Biochemist: The target is barrier-to-autointegration factor from Drosophila melanogaster: MSGTSQKHRNFVAEPMGNKSVTELAGIGETLGGRLKDAGFDMAYTVLGQYLVLKKDEELFKDWMKEVCHASSKQASDCYNCLNDWCEEFL

The starting nanobody, numbered sequentially along its chain, is: EVQLVESGGGVVQPGGSLRLSCAASGFTFSDPLMYWYRQAAGIERELIARIYPNGNGYYVDSVKGRFTISRDNSENTMYLQMNSLRAEDTGLYYCAAYIIDVERLRAGKYWGQGTLVTVSS

Co-folded model of the target and the binder:
Amino acid sequence: MSGTSQKHRNFVAEPMGNKSVTELAGIGETLGGRLKDAGFDMAYTVLGQYLVLKKDEELFKDWMKEVCHASSKQASDCYNCLNDWCEEFL
Amino acid sequence: EVQLVESGGGVVQPGGSLRLSCAASGFTFSDPLMYWYRQAAGIERELIARIYPNGNGYYVDSVKGRFTISRDNSENTMYLQMNSLRAEDTGLYYCAAYIIDVERLRAGKYWGQGTLVTVSS
Repeated sequence: MSGTSQKHRNFVAEPMGNKSVTELAGIGETLGGRLKDAGFDMAYTVLGQYLVLKKDEELFKDWMKEVCHASSKQASDCYNCLNDWCEEFL
Repeated sequence: EVQLVESGGGVVQPGGSLRLSCAASGFTFSDPLMYWYRQAAGIERELIARIYPNGNGYYVDSVKGRFTISRDNSENTMYLQMNSLRAEDTGLYYCAAYIIDVERLRAGKYWGQGTLVTVSS
């Protein structure tokens, strides 16, 4: 898939199980630490928020910017990663 | 409608303490991110503390160790305990909340009117 990272492709390749939030595309150690402080330590907790927001791209990205100070690119990468994962497994 | 009402401001001497409260209403969702900002005369509002729904707090360096943010989610009330107050803490203190309205697909930050804190001898 053109324009996706290896981290994105690795995440979407299998069920997420108990993967850390830092395994999501767009989320490294810095953003991951902030998300863990907010109570989102597992990839599935961020998926939970994505679903609570009814998969709305702009709401999810706005929440990411507010909760962990994600850049527009980091928020977009995370959204696309979750959206593609959901197309495969949900 | 979202309403945020600050209280507890006043005049104290340096080294003194104050406890601010922010009563929030008008929410139909789970507990939001909440904040304390302050504004000294002639400058922009600045974030001083943030509290997550789980109760974890974040503080800017200038207040770390002196201020404590807390919340009572059952009453939608946030607090700021301010100890060891300094003259530079003088300003108008604002409560803010980040509210998501999923039904309307909107999110925004809502502000109170502010409560004045004056630290002077």

Structural biologist: The structures and every shift in binding are computed predictions, unconfirmed by measurement.

Biochemist: Does L105R give the nanobody better affinity than it starts with?

Structural biologist: Yes, better predicted affinity. In CDR3, leucine rests against the target's D56 and L59, while arginine forms a salt bridge with D56. A positive charge probably suits that acidic neighbour better than a hydrocarbon does. This candidate becomes the running best.

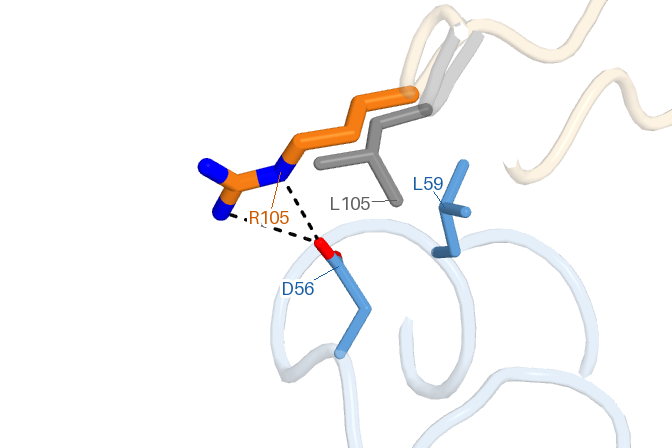
L105R beside target D56 and L59, with the old side chain gray, the new one orange and target residues blue. Only one of the repeated predictions is pictured each time, with dashes for its possible hydrogen bonds; the text follows the consensus of the predictions, so the two can differ.

Biochemist: Could E103W boost binding?

Structural biologist: No, predicted binding stays about level. This CDR3 glutamate makes a salt bridge with target K54, which tryptophan only grazes. The bridge seems dispensable here, but the swap offers no advantage, so E103 stays.

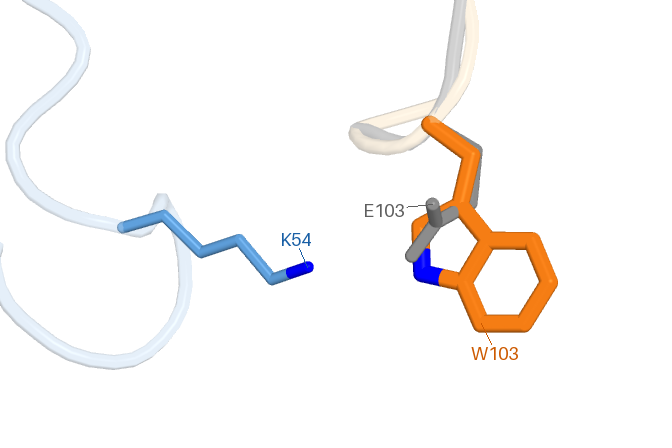
E103W near target K54.

Biochemist: Tell me whether Y98F with A107L raises binding.

Structural biologist: It doesn't; predicted binding falls sharply. Both sit in CDR3. Tyrosine hydrogen-bonds to target D62 and the W63 backbone and lies against D62, W63 and E66; phenylalanine keeps only the E66 contact. Leucine presses on target L59, D62 and W63, where alanine hardly reached, and binder I100 loses its hold on L53, L59 and W63. Crowding may contribute, but the mutations' effects can't be separated. Neither is kept.

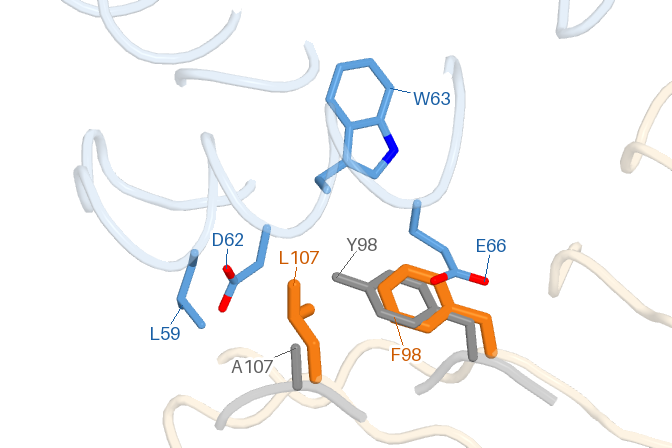
Y98F and A107L with target L59, D62, W63 and E66.

Biochemist: Does Y52F with V102P undermine what the running best does well?

Structural biologist: Yes, it is predicted to undermine binding severely. In CDR2, phenylalanine retains tyrosine's contacts with target D37 and A38 and adds V67. In CDR3, proline largely gives up valine's packing against target L53 and K54, while binder I100 loses L59 and W63. Proline may distort the loop by restricting its backbone, though this pair doesn't isolate it. The candidate is set aside.

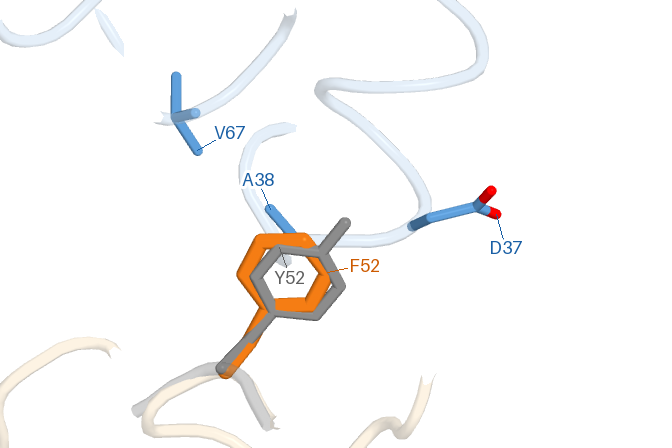
Y52F beside target D37, A38 and V67.

Biochemist: How does P32A with A107S compare with the running best?

Structural biologist: It is predicted to outperform it. Position 32 in CDR1 has no lasting target contact either way, and serine at 107, like alanine, only brushes target L59 and D62. Binder Y98 even loses its hydrogen bonds to D62 and the W63 backbone, so the contacts don't explain the gain. Both mutations carry forward.

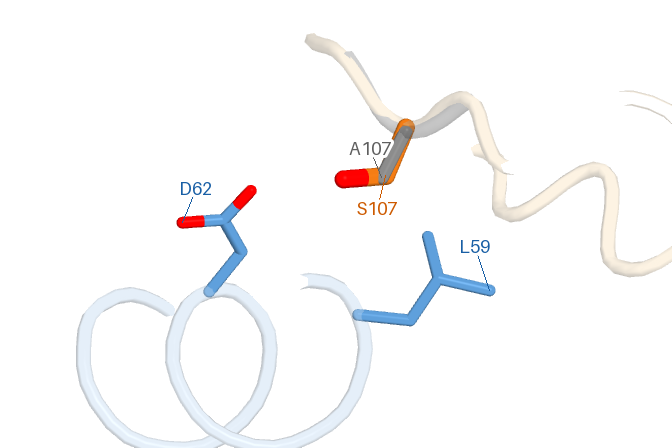
A107S near target L59 and D62.

Biochemist: Rank Y52F with Y58Q against the running best: which binds more strongly?

Structural biologist: The candidate appears stronger in the predictions. Phenylalanine stays against target D37 and A38 but lets go of V67. Also in CDR2, glutamine at 58 just reaches D37, where tyrosine had no regular partner. Meanwhile binder L33 settles against target V67, and binder R50 gains hydrogen bonds to the E66 and V67 backbone. That adjustment may help, though this comparison can't apportion credit. Both mutations are kept.

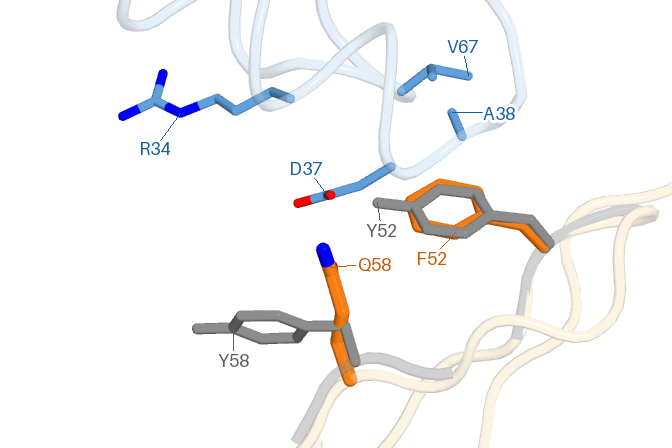
Y52F and Y58Q with target R34, D37, A38 and V67.

Biochemist: Does N54Y give better affinity than the running best has?

Structural biologist: No, poorer predicted affinity. This CDR2 asparagine hydrogen-bonds to the backbone of target D37. Tyrosine trades that for packing against target F40, and binder N56 and F52 lose their D37 contacts too. A small polar side chain seems to seat this loop better, so N54 stays.

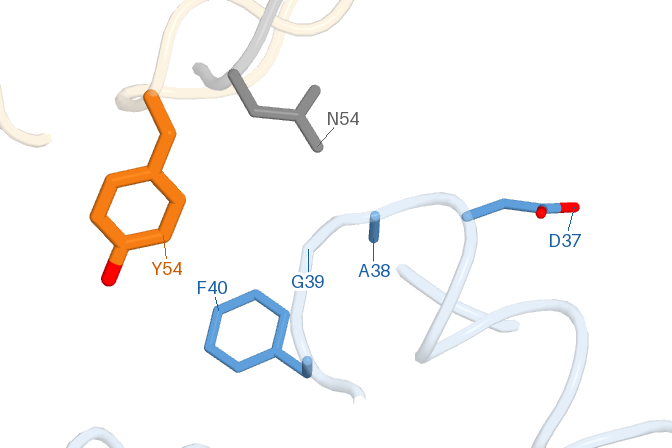
N54Y beside target D37, A38, G39 and F40.

Biochemist: Could R106Y boost binding?

Structural biologist: No, it is expected to reduce binding slightly. Either side chain at this CDR3 position only skims target L59. Binder L33 loses contact with target V67, but nothing local clearly explains the dip. R106 stays.

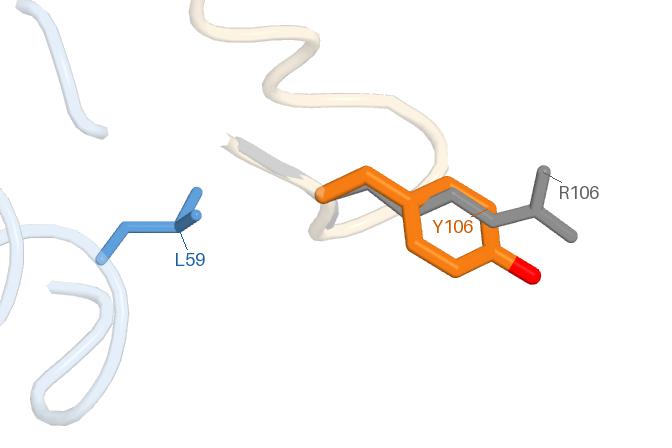
R106Y near target L59.

Biochemist: Say whether Y35N raises binding.

Structural biologist: It doesn't; it lowers predicted binding. The CDR1 tyrosine hydrogen-bonds to target E66, which the shorter asparagine scarcely reaches. Binder N54 also loses its bond to the target's D37 backbone. Tyrosine's length and shape probably place its hydroxyl well, and it is retained.

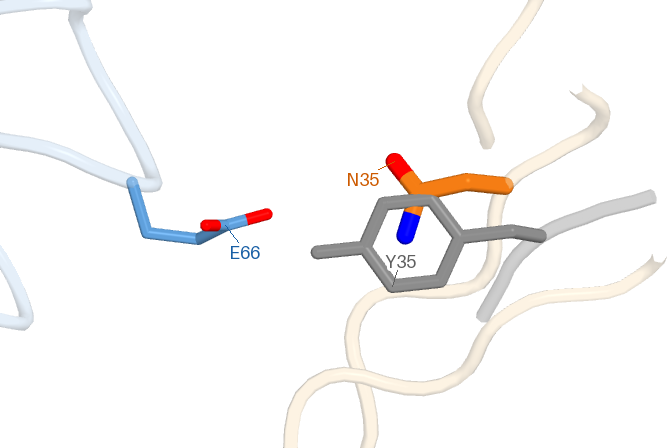
Y35N beside target E66.

Biochemist: Does F52Y undermine what the running best does well?

Structural biologist: Yes, it undermines modelled binding, so F52 stays. Tyrosine keeps the contacts with target D37 and A38 and adds packing and a backbone hydrogen bond at V67, but binder L33 loses V67. Perhaps the new bond doesn't repay the cost of stripping water from the hydroxyl and disturbing L33. This lone reversal supports a role for phenylalanine in the gain alongside Y58Q, and casts suspicion on V102P in the earlier pairing.

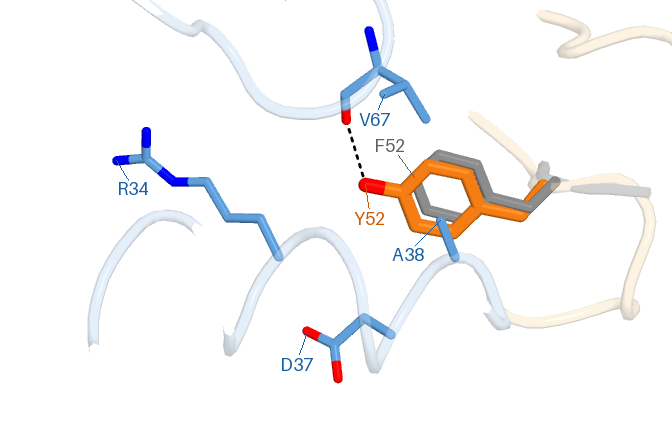
F52Y with target R34, D37, A38 and V67.

Biochemist: Evaluate S30I with F52Y against the running best.

Structural biologist: It is predicted to underperform. Neither serine nor isoleucine at 30, in CDR1, holds a target contact. Tyrosine again bonds to the target's V67 backbone while binder L33 loses that residue. The result resembles F52Y alone, and neither mutation is kept.

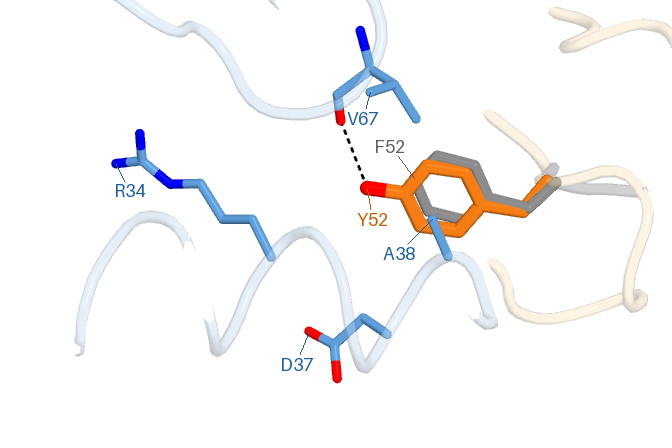
F52Y, from the pairing with S30I, beside target R34, D37, A38 and V67.

Biochemist: Which binds more strongly, F52N or the running best?

Structural biologist: The running best, by prediction. Asparagine still touches target A38, but replaces the ring's packing against D37 with a backbone hydrogen bond. Taken with tyrosine, this suggests that the site prefers nonpolar coverage to an extra polar bond. F52 stays.

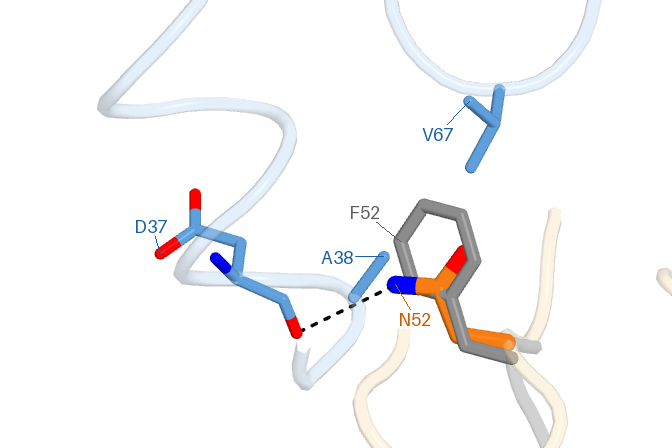
F52N near target D37, A38 and V67.

Biochemist: Does Y35R with K109R give better affinity?

Structural biologist: No, computed affinity is poorer. Arginine at 35 replaces tyrosine's hydrogen bond to target E66 with a salt bridge and a backbone bond. At 109, in CDR3, arginine preserves lysine's salt bridge to the same glutamate. These favorable-looking contacts don't explain the loss, although bulky positive groups converging on E66 might repel each other. Both mutations are dropped.

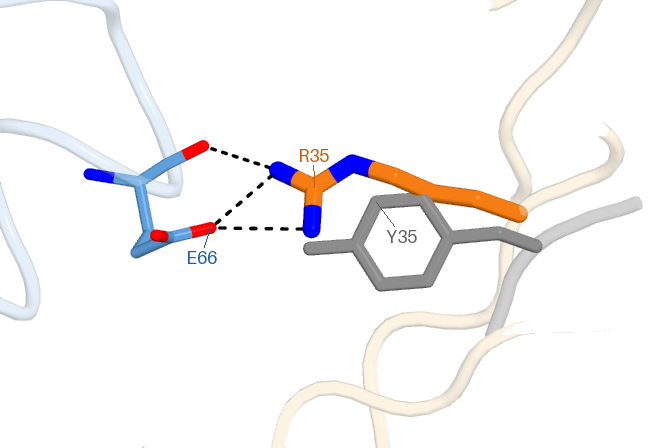
Y35R beside target E66.

Biochemist: Could I100V with S107Q boost binding?

Structural biologist: No, it is expected to reduce binding greatly. In CDR3, isoleucine nestles against target L53, L59 and W63, whereas the shorter valine only grazes L53. Glutamine reaches beyond serine to lie against target L59 and D62 and hydrogen-bond to D62. Binder Y98 also loses its packing with W63. As in the A107L candidate, a larger residue at 107 accompanies lost hydrophobic contact at 100, though valine could be responsible here. Neither mutation carries forward.

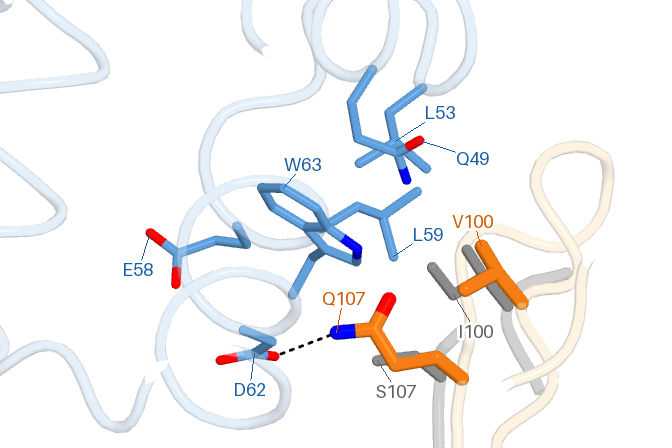
I100V and S107Q with target L53, L59, D62 and W63.

Biochemist: Say whether V102L raises binding.

Structural biologist: It doesn't; predicted binding is essentially flat. Leucine meets target L53 and K54 just as valine does, although binder I100 loses touch with target W63. This CDR3 position seems to accept either aliphatic side chain, and V102 stays.

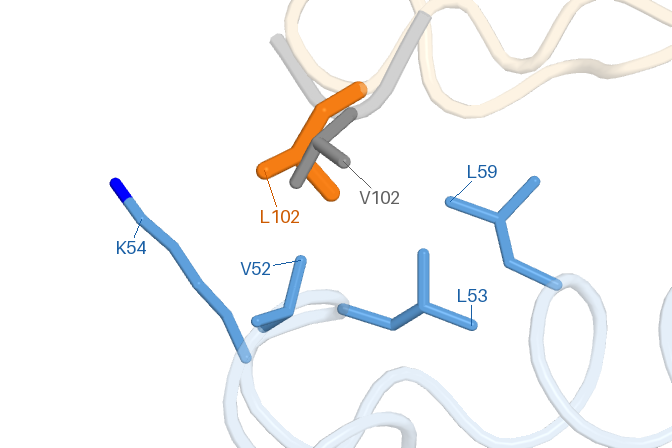
V102L beside target V52, L53, K54 and L59.

Biochemist: Does F52V with Y98F undermine the running best?

Structural biologist: Yes, it weakens predicted binding. Valine at 52 retains target A38 but loses D37, and binder N54 loses its bond to the D37 backbone. Phenylalanine at 98 still lies against target W63 and E66 and adds D62, but the hydrogen bond to the W63 backbone disappears. Either mutation could be responsible, and neither is kept.

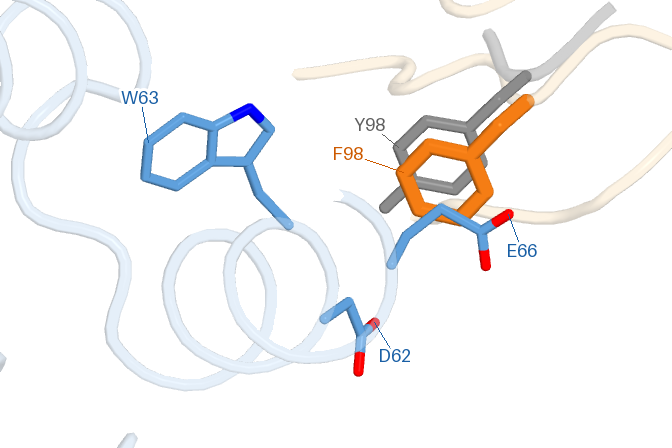
Y98F with target D62, W63 and E66.

Biochemist: Which candidate is best overall?

Structural biologist: The one carrying P32A, Y52F, Y58Q, L105R and A107S. It is predicted to bind far better than the start, with a confidently modelled interface.

Its sequence is: EVQLVESGGGVVQPGGSLRLSCAASGFTFSDALMYWYRQAAGIERELIARIFPNGNGQYVDSVKGRFTISRDNSENTMYLQMNSLRAEDTGLYYCAAYIIDVERRRSGKYWGQGTLVTVSS

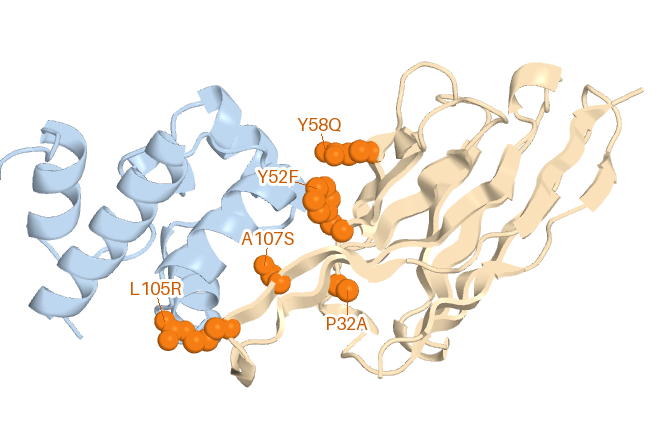
The final complex, with the target pale blue, the binder pale orange and side chains that differ from the start as orange spheres.

Biochemist: What does this target want from a binder?

Structural biologist: The predictions favor hydrophobic packing bordered by well-placed polar groups. In CDR3, binder I100 covers target L53, L59 and W63, with valine or leucine at 102 against L53 and K54. Binder Y98 lies against W63 and E66 and bonds to the W63 backbone. The cases for I100 and Y98 rest on contacts and paired mutations, so they are less certain.

The target's acidic residues favor arginine at binder position 105 for D56, and tyrosine at 35, accompanied by K109, for E66. In CDR2, the preference is for phenylalanine at 52 over target D37 and A38, and asparagine at 54, which joins binder N56 in bonding to the D37 backbone. Binder R50 bonds to target H69 and the E66 and V67 backbone, while binder L33 rests on V67.

The predictions argue against polar groups at binder position 52, a bulky ring at 54 and a short side chain at 35. More tentatively, they disfavor proline at 102, large residues at 107 and paired arginines at 35 and 109. An extra hydrogen bond or salt bridge is not enough by itself: the favored candidates preserve the hydrophobic packing and the CDR2 bonds to the target's backbone.